# Minibinder against protein acetyllysine N-acetyltransferase

The target is protein acetyllysine N-acetyltransferase.

Target sequence: MSLKPEELLNFIKESGLLVILTGAGMSAESGIPTFRGEEGYWKVGSKHYHPQEMATLSMFSRVPYEVWKWYLYRRETCNQVQPNSGHIVLGEMEKKLKDRFLLITQNVDGLHIRAGNSRKRTYEIHGNINRMRCSEECSRETFPIPVNLQWKDKEREFSREEKNLLVCPLCGKMARPHILWFDECYNELYYKFESSLSAADKLDLLIVIGTTGTTTLPYRIITGVMNRGKPFIVIDPYENDVTELAKQYNKGCHLQHKSGEILPEIYKIMNER

Starting binder, a 74-residue minibinder: MERLKKLYEELMKSGPDEPVSLSDLIRLFDEYSIYLEEKNGFGDAREALRKLVKALKLRRKGKPKEETLSVFFE

A model of the two together, with the target as the first chain:
């Protein structure tokens, strides 16, 4: 028997660990492009490539500066949008719940941090578009992308000076975007793999927002919750395989709304006595 | 794939005509998803999720464990 949303939310008022899992749908509410149409294609020489082809270690190995241009272009787009009311509410939830709150995000745009969530309680499991790291992994460090690398023109080439900025500050070898690529695997060091699965084992409520679920760690978080008999809520204005998963689970619930609409209402319920 | 088949065979040792427990279904799904991630990287989870949803629907209908779990071997 499926629990009603009000019953699930009472869990948070009393005690327990709340984990939020966010995906591309939440960023799309702020205006971040999904890059699925022609606007997502990237020209390299005479060919055009899909994001799934550009976001690979394979492509980076062949044409590293084209991959860098693509990410710098995406970074500029991300930096031009603002967090929405859903992002702001998640920041407020963390302030209220403190260590009883954990945010796990598939998004690389940094909007959660800009909206007030802490780096300590935010796991960026696919990386961060504003960070870079050594492509040879000479250290475990990530670094900010240098401030004078702004990229608005797809046709412009890097100068030698700009290329010299795209290096590891520690060893001088090429830097890469701090992004998990489609032909790579999760790990704990960069992407909080074990920590995310541990959170799924310990949580009392999972709220899943705006993910259609094409990647494996989010699904393993959800199934870990189901295996422990814990409730989860899916917030998505559309039906998809993740919302169907919630319908098939007796402690699952789908709230068919945009996150910016329903998260403020959930927060009001959390604050009621 | 060999870990996935080994787990399937272990699960089939008891009550193959009865519905699978949610816990056992999740155990098999976890092995399947690990196999896919090792084979294809993190970005190829759509097939696994669709199979899980199909298996959950069969389980909810009370189908035999064999019918439900065989979804992961199609």
């Amino acid at each position: 028997m499926s629990l009603k949303p009000e019953e699930l939310l009472n869990f948070i008022k009393e005690s327990g660990l709340l984990v939020i899992l966010t995906g591309a749908g939440m960023s799309a509410e702020s205006g971040i492009p999904t890059f699925r149409g022609e606007e997502g294609y990237w020209k390299v020489g005479s060919k055009h490539y899909h994001p799934q082809e550009m976001a690979t270690l394979s492509m980076f190995s062949r044409v590293p500066y084209e991959v860098w241009k693509w990410y710098l272009y995406r970074r500029e787009t991300c930096n031009q949008v603002q967090p929405n009311s859903g992002h702001i509410v998640l920041g407020e939830m963390e302030k209220k719940l403190k260590d009883r709150f954990l945010l796990i995000t598939q998004n690389v745009d940094g909007l959660h941090i800009r909206a007030g969530n802490s780096r300590k309680r935010t796991y960026e499991i696919h990386g961060n578009i504003n960070r870079m790291r050594c492509s040879e992994e000479c250290s475990r460090e990530t670094f900010p992308i240098p401030v004078n690398l702004q990229w608005k023109d797809k046709e412009r080439e890097f100068s030698r000076e700009e290329k010299n900025l795209l290096v590891c500050p520690l060893c001088g070898k090429m830097a890469r975007p701090h992004i998990l690529w489609f032909d790579e695997c999760y790990n704990e060091l960069y992407y909080k793999f074990e920590s995310s699965l541990s959170a799924a084992d310990k949580l009392d409520l999972l709220i899943v927002i705006g993910t259609t679920g094409t990647t494996t760690l989010p699904y393993r978080i959800i199934t870990g919750v189901m295996n422990r008999g814990k409730p989860f809520i899916v917030i998505d204005p559309y039906e998809n395989d993740v919302t169907e998963l919630a319908k098939q689970y007796n402690k699952g619930c789908h709230l068919q709304h945009k996150s910016g609409e329903i998260l403020p209402e959930i927060y009001k319920i959390m604050n009621e006595r | 794939m060999e870990r996935l088949k080994k787990l399937y065979e272990e699960l089939m040792k008891s009550g193959p005509d009865e519905p699978v427990s949610l816990s056992d279904l999740i155990r098999l799904f976890d092995e399947y998803s690990i196999y896919l991630e090792e084979k294809n990287g993190f970005g190829d989870a759509r097939e696994a999720l669709r199979k899980l949803v199909k298996a959950l629907k069969l389980r909810r209908k009370g189908k035999p464990k064999e019918e439900t779990l065989s979804v992961f071997f199609e």

Everything said here about structures, contacts and binding comes from computational prediction; nothing has been measured.

## 1. G41→R

The substitution G41→R, in the binder loop between helix 2 and helix 3, is predicted to impair binding. In the starting design, G41 has only marginal contact with the target's F182 and E184. The arginine that replaces it finds no stable partner on the target. Around it, the binder's F42 loses its backbone hydrogen bonds with the target's E184, and I34 and R46 lose their contacts with R220 and T214. Binder E37 does gain a salt bridge with the target's R220, but this does not make up the difference. A likely reason is that a long, charged side chain with nothing to pair with is a poor exchange for a small glycine in a close-fitting loop. The starting design remains the running best.

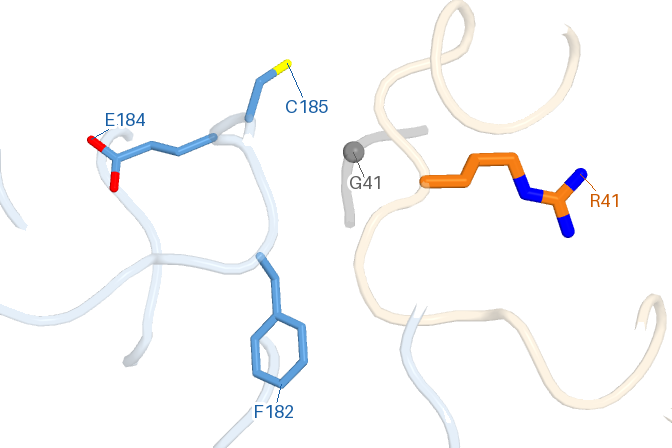
Close-up of G41→R, with the old side chain in gray, the new one in orange and the target's F182, E184 and C185 in blue. Here and below, any dashes link polar atoms that lie close in one sampled model; the discussion ignores those that don't recur across predictions.

## 2. S33→L + R60→K

This pair of substitutions is predicted to improve binding. Position 33 is on binder helix 2, where serine only grazes the target's T216 and R220. Leucine rests against the target's Y219 and R220 instead. Position 60 is near the end of helix 3; there the arginine side chain hydrogen-bonds to the backbone of the target's K247 and Q248, while lysine keeps only a light contact with Q248. Binder I26 and I34 also lose contacts with T223 and R220. The gain probably comes with the larger nonpolar surface at 33, since the visible change at 60 is a loss, but the two were not tested apart. The design with L33 and K60 becomes the running best.

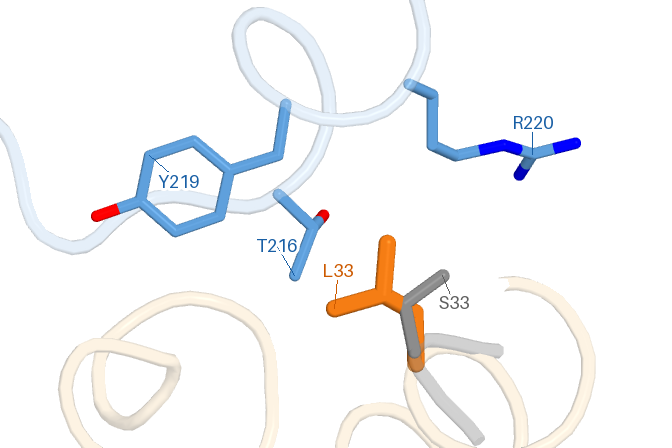
Close-up of S33→L, with the old side chain in gray, the new one in orange and the target's T216, Y219 and R220 in blue.

## 3. L33→M

Here the modelled interface deteriorates. Leucine at 33 sits against the target's Y219 and R220; methionine leaves both and touches T216. Binder L22 picks up contact with the target's Y249, and E37 forms a salt bridge with R220, yet the design still ranks lower. Both side chains are nonpolar, so polarity is not the issue. Methionine is the more flexible of the two, which may make its contacts here less dependable. L33 stays in the running best.

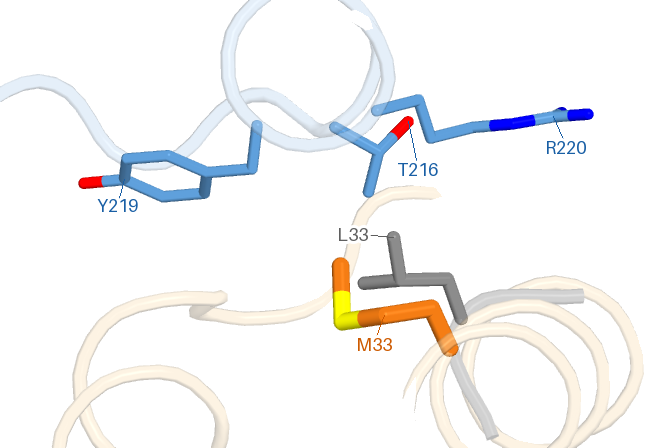
Close-up of L33→M, with the old side chain in gray, the new one in orange and the target's T216, Y219 and R220 in blue.

## 4. I26→Y + L33→Q

Together, these two helix 2 substitutions are computed to be strongly unfavorable. In the running best, I26 lies against the target's M226 and N227, and L33 against Y219 and R220. With tyrosine and glutamine in their places, the prediction no longer settles on a reliable binding arrangement, so there are no new contacts to interpret. Glutamine puts a polar group where a nonpolar one was in use, a plausible cost, but the tyrosine could matter as much. The running best is unchanged.

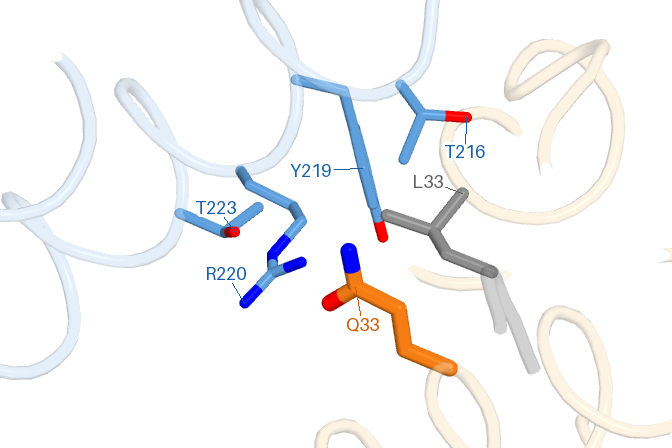
Close-up of L33→Q, with the old side chain in gray, the new one in orange and the target's T216, Y219, R220 and T223 in blue.

## 5. S23→E + E37→S

This round is predicted to impair binding. The two positions are toward opposite ends of binder helix 2. S23 starts with a hydrogen bond to the target's N227, which glutamate loses, keeping only slight contact. E37 both hydrogen-bonds to and rests against the target's T216; serine retains the hydrogen bond but not the rest of the contact. New contacts from binder L22 to Y249 and from I26 to T223 do not compensate. The loss of interactions at both sites fits the result, though their shares cannot be separated. The running best keeps S23 and E37.

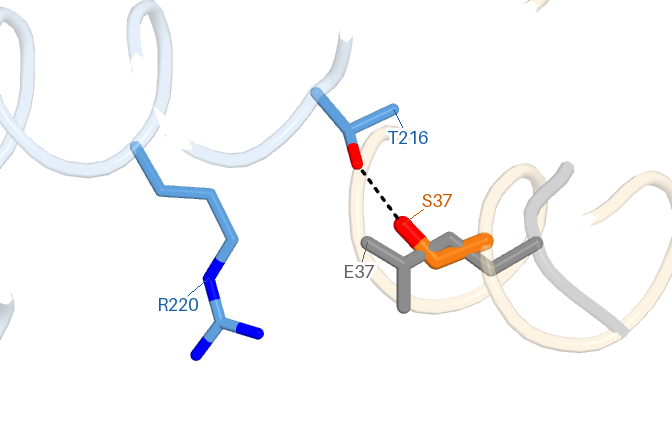
Close-up of E37→S, with the old side chain in gray, the new one in orange and the target's T216 and R220 in blue.

## 6. D30→S + F42→Y

Predicted binding is essentially unchanged by this pair. On helix 2, D30 hydrogen-bonds to the target's T223, and serine makes no lasting contact. In the loop, F42 touches the target's Y186 in the running best's model. Tyrosine is modelled with far more: contact with H126, L180, W181, F182, Y186 and T215, a side-chain hydrogen bond to the backbone of L180, and backbone hydrogen bonds with E184 and T216. The loss at 30 and the gains at 42 may offset each other, but only the sum is known. With no improvement, D30 and F42 stay in the running best.

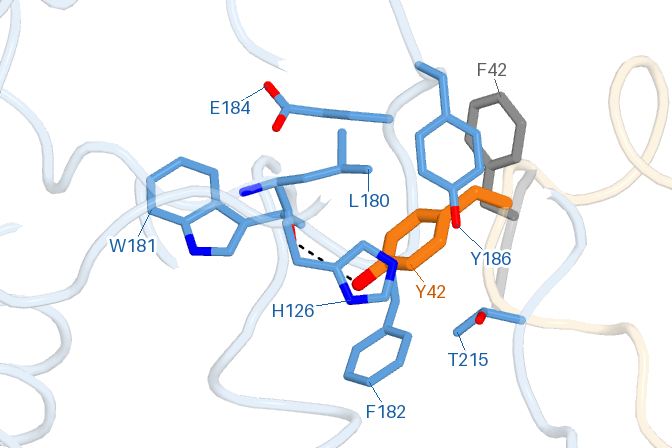
Close-up of F42→Y, with the old side chain in gray, the new one in orange and the target's H126, L180, W181, F182, E184, Y186 and T215 in blue.

## 7. F42→K + R46→E

The modelled interface deteriorates badly with this pair. F42 contacts the target's Y186 from the loop, while R46, early in helix 3, contacts T214. After the substitutions, no trustworthy placement of the binder emerges. Lysine brings a positive charge to a spot lined by nonpolar and aromatic target residues, which is a likely problem. R46→E reverses a charge at the same time, however, so neither can be blamed alone. The running best is retained.

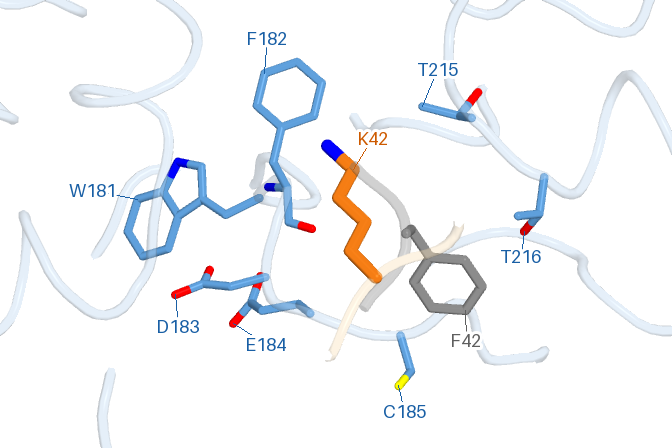
Close-up of F42→K, with the variant laid onto the earlier design's pose, the old side chain in gray, the new one in orange and the target's W181, F182, D183, E184, C185, T215 and T216 in blue.

## 8. G43→Q + K57→F

These substitutions are computed to be strongly unfavorable. G43, in the loop, lightly touches the target's F182 and T214, and glutamine does much the same, adding T215. The clearer change is on helix 3: K57 has a salt bridge with the target's E244 and also contacts Q248, whereas phenylalanine keeps only slight contact with Q248. Losing a charge pair fits a worse prediction, but the bulkier residue at 43 may contribute too. G43 and K57 remain in the running best.

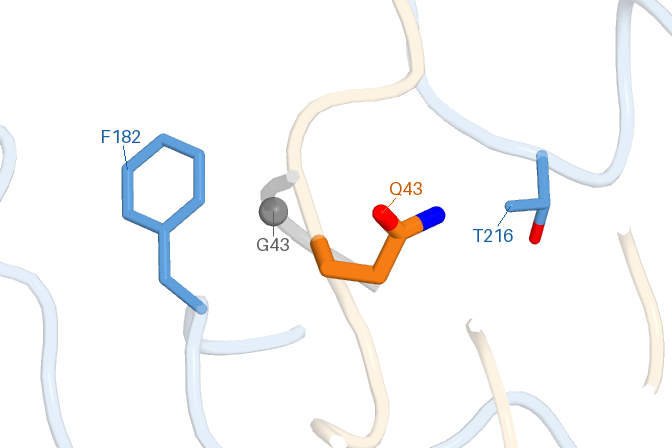
Close-up of G43→Q, with the old side chain in gray, the new one in orange and the target's F182 and T216 in blue.

## 9. F29→L + F42→L

Replacing both phenylalanines with leucine is predicted to impair binding. On helix 2, L29 touches the same target residues as F29 did, Y219 and T223. In the loop, L42 even shows broader contact than F42 has in the running best's model, reaching L180, F182, Y186 and T215, with backbone hydrogen bonding to E184. Elsewhere, binder D30 loses its hydrogen bond to T223 and L33 its contact with R220, while E37 and A48 gain interactions. The contacts point both ways and do not explain the outcome. The running best keeps both phenylalanines.

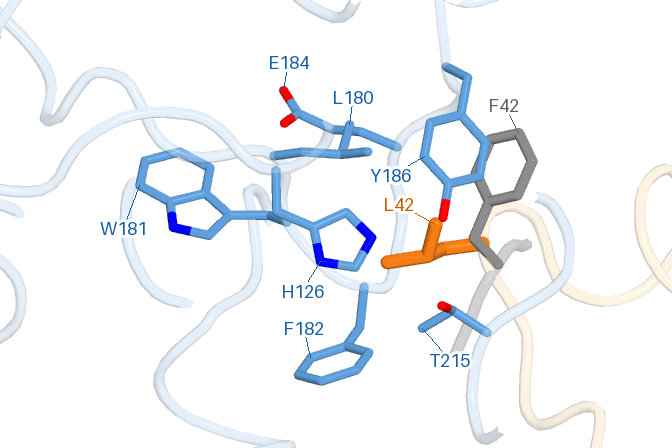
Close-up of F42→L, with the old side chain in gray, the new one in orange and the target's H126, L180, W181, F182, E184, Y186 and T215 in blue.

## 10. F42→T + A45→L

This combination is computed to be unfavorable. Threonine at 42 hydrogen-bonds through its side chain to the backbone of the target's E184 and touches C185 and Y186. At the start of helix 3, L45 keeps all of A45's listed contacts: backbone hydrogen bonding with T214, and contact with T215, T216 and Y219. The new model also brings binder R46 close to the target's R36. Two positive charges near each other would be expected to repel, which may be part of the cost. F42 and A45 stay in the running best.

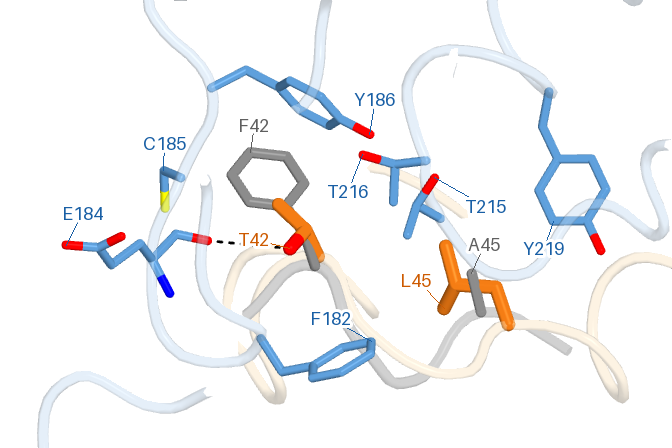
Close-up of F42→T and A45→L, with the old side chains in gray, the new ones in orange and the target's F182, E184, C185, Y186, T215, T216 and Y219 in blue.

## 11. D30→Q

As a single substitution on helix 2, D30→Q is predicted to improve binding. Aspartate makes a hydrogen bond to the target's T223. Glutamine keeps that bond and adds another to the backbone of R220. Binder I26, I34 and E37 also gain contacts, with the target's T223, R220 and C185 respectively. Glutamine's longer side chain, still able to hydrogen-bond, plausibly accounts for the extra reach. Q30 joins L33 and K60 in the running best.

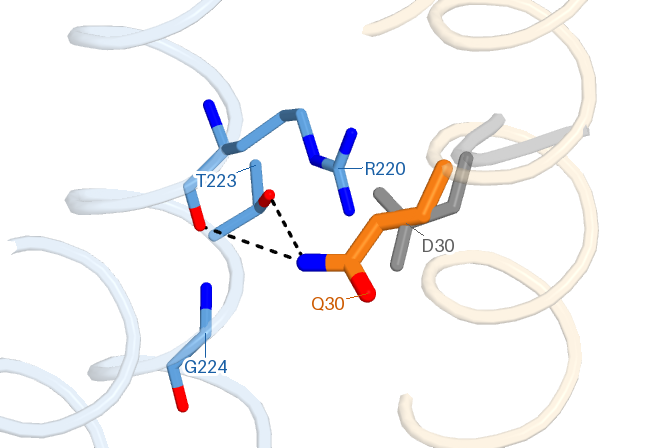
Close-up of D30→Q, with the old side chain in gray, the new one in orange and the target's R220, T223 and G224 in blue.

## 12. D44→H + R50→H

Two histidines leave the predicted binding about where it was. D44, at the end of the loop, only brushes the target's T214; H44 contacts F182 and hydrogen-bonds to its backbone. On helix 3, R50 forms a salt bridge with the target's D241, which H50 replaces with a hydrogen bond and direct contact. A gain at 44 may be balancing a weaker link at 50, though the pair cannot show this. D44 and R50 stay in the running best.

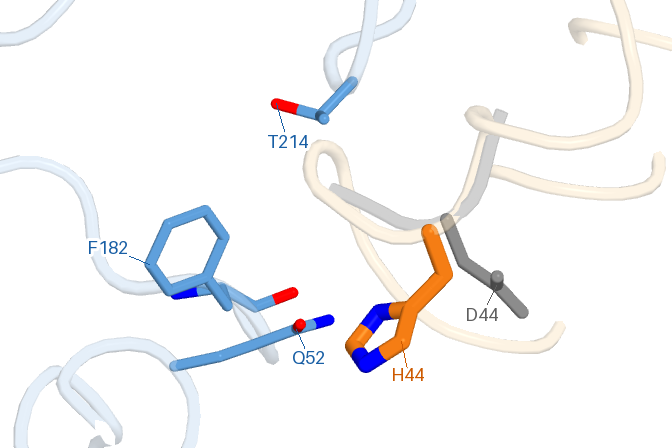
Close-up of D44→H, with the old side chain in gray, the new one in orange and the target's Q52, F182 and T214 in blue.

## 13. Q30→L

Changing only Q30 to leucine is computed to be strongly unfavorable. Glutamine's side chain hydrogen-bonds to the target's T223 and to the backbone of R220. Leucine can form neither bond, and the model no longer commits to a dependable binding mode. Although leucine is close to glutamine in size, it lacks the polar group, which is the likely reason for the drop. Q30 stays in the running best.

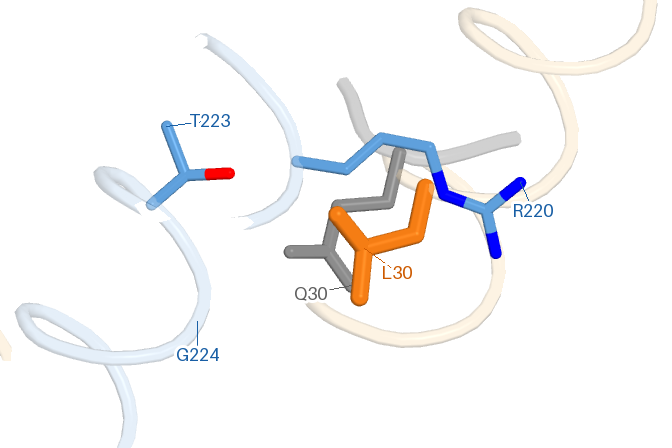
Close-up of Q30→L, with the variant laid onto the earlier design's pose, the old side chain in gray, the new one in orange and the target's R220, T223 and G224 in blue.

## 14. A45→E

A45→E, again a lone substitution, is predicted to impair binding severely. A45 sits at the start of helix 3 against the target's T215, T216 and Y219, with backbone hydrogen bonding to T214. With glutamate there, the predicted complex loses its definition and no contacts can be read with confidence. A larger, negatively charged side chain probably does not suit a place filled by a small nonpolar one. The running best keeps A45.

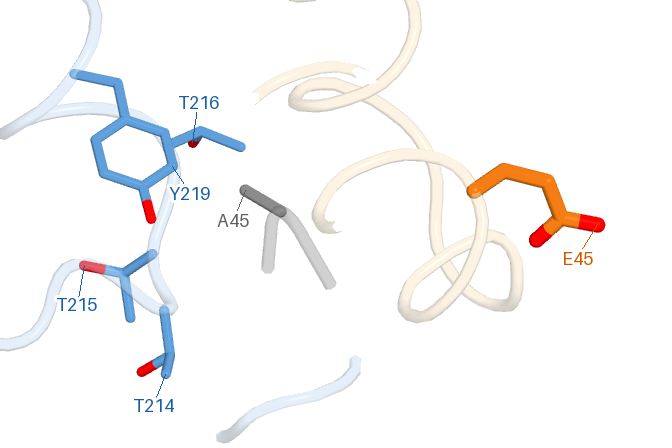
Close-up of A45→E, with the variant laid onto the earlier design's pose, the old side chain in gray, the new one in orange and the target's T214, T215, T216 and Y219 in blue.

## 15. F42→V + L49→I

With this pair, the modelled interface improves. F42 now starts with wide contact in the running best's model: H126, L180, W181, F182, Y186 and T215. Valine gives up H126, W181 and T215 but adds C185, and the loop's backbone hydrogen bonds now include F182 as well as E184 and T216. Binder D44 also gains backbone hydrogen bonding with T214. On helix 3, I49 keeps L49's contacts with the target's Y219 and D241 and drops V242. The added backbone bonds are a plausible source of the gain, but the substitutions were not separated. V42 and I49 enter the running best.

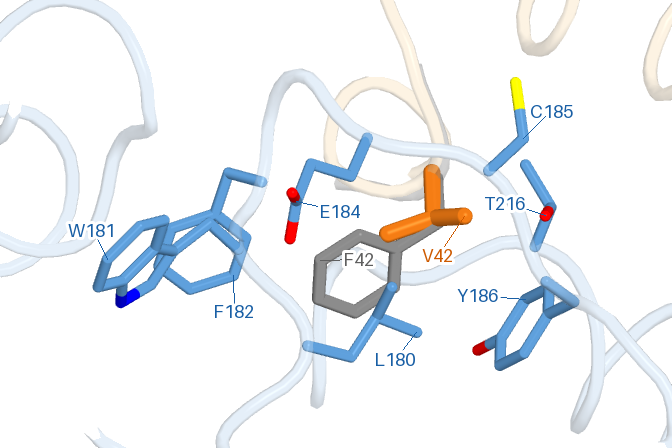
Close-up of F42→V, with the old side chain in gray, the new one in orange and the target's L180, W181, F182, E184, C185, Y186 and T216 in blue.

## The best design

The overall best is the design from round 15. It carries D30→Q, S33→L, F42→V, L49→I and R60→K, and its predicted binding is far better than that of the starting design.

Final binder sequence: MERLKKLYEELMKSGPDEPVSLSDLIRLFQEYLIYLEEKNGVGDAREAIRKLVKALKLRKKGKPKEETLSVFFE

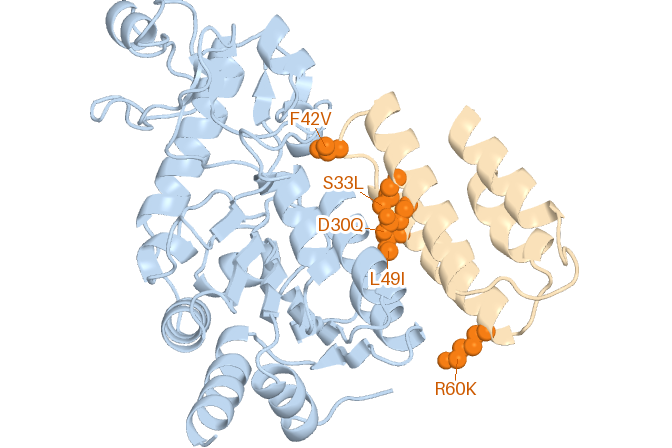
The whole final complex, with the target in pale blue, the binder in pale orange and the side chains that differ from the start as orange spheres.

## What this target wants from a binder

The predictions favor a binder that lays two helices and the loop between them against the target. On helix 2, position 30 calls for a side chain that can hydrogen-bond to the target's T223 and the backbone of R220: glutamine is favored over aspartate, and leucine is strongly disfavored. Position 33 favors leucine, next to Y219 and R220. Methionine does worse there on its own, and glutamine was tried only alongside I26→Y. S23 and E37 offer polar links to N227 and T216, and replacing both together is unfavorable.

In the loop, small and uncharged is the safer choice at 41, where arginine is unfavorable. Position 42 faces the target's L180, F182, C185 and Y186. Valine is in the best design, but every substitution there came with another, so a ranking of side chains remains uncertain; lysine appears only in a strongly unfavorable pair.

On helix 3, alanine at 45 suits the close contact with T215, T216 and Y219. Glutamate is strongly unfavorable, and leucine was unfavorable only in combination with F42→T. Farther along, positive side chains suit the target's acids: R50 pairs with D241 and K57 with E244. Histidine at 50 was tolerated alongside D44→H, while losing K57 was costly alongside G43→Q.

What to avoid, then, is charge or bulk in the tight spots at 41 and 45, and a side chain at 30 that cannot hydrogen-bond. More contacts alone are not a reliable guide, since several designs gained them without any predicted improvement.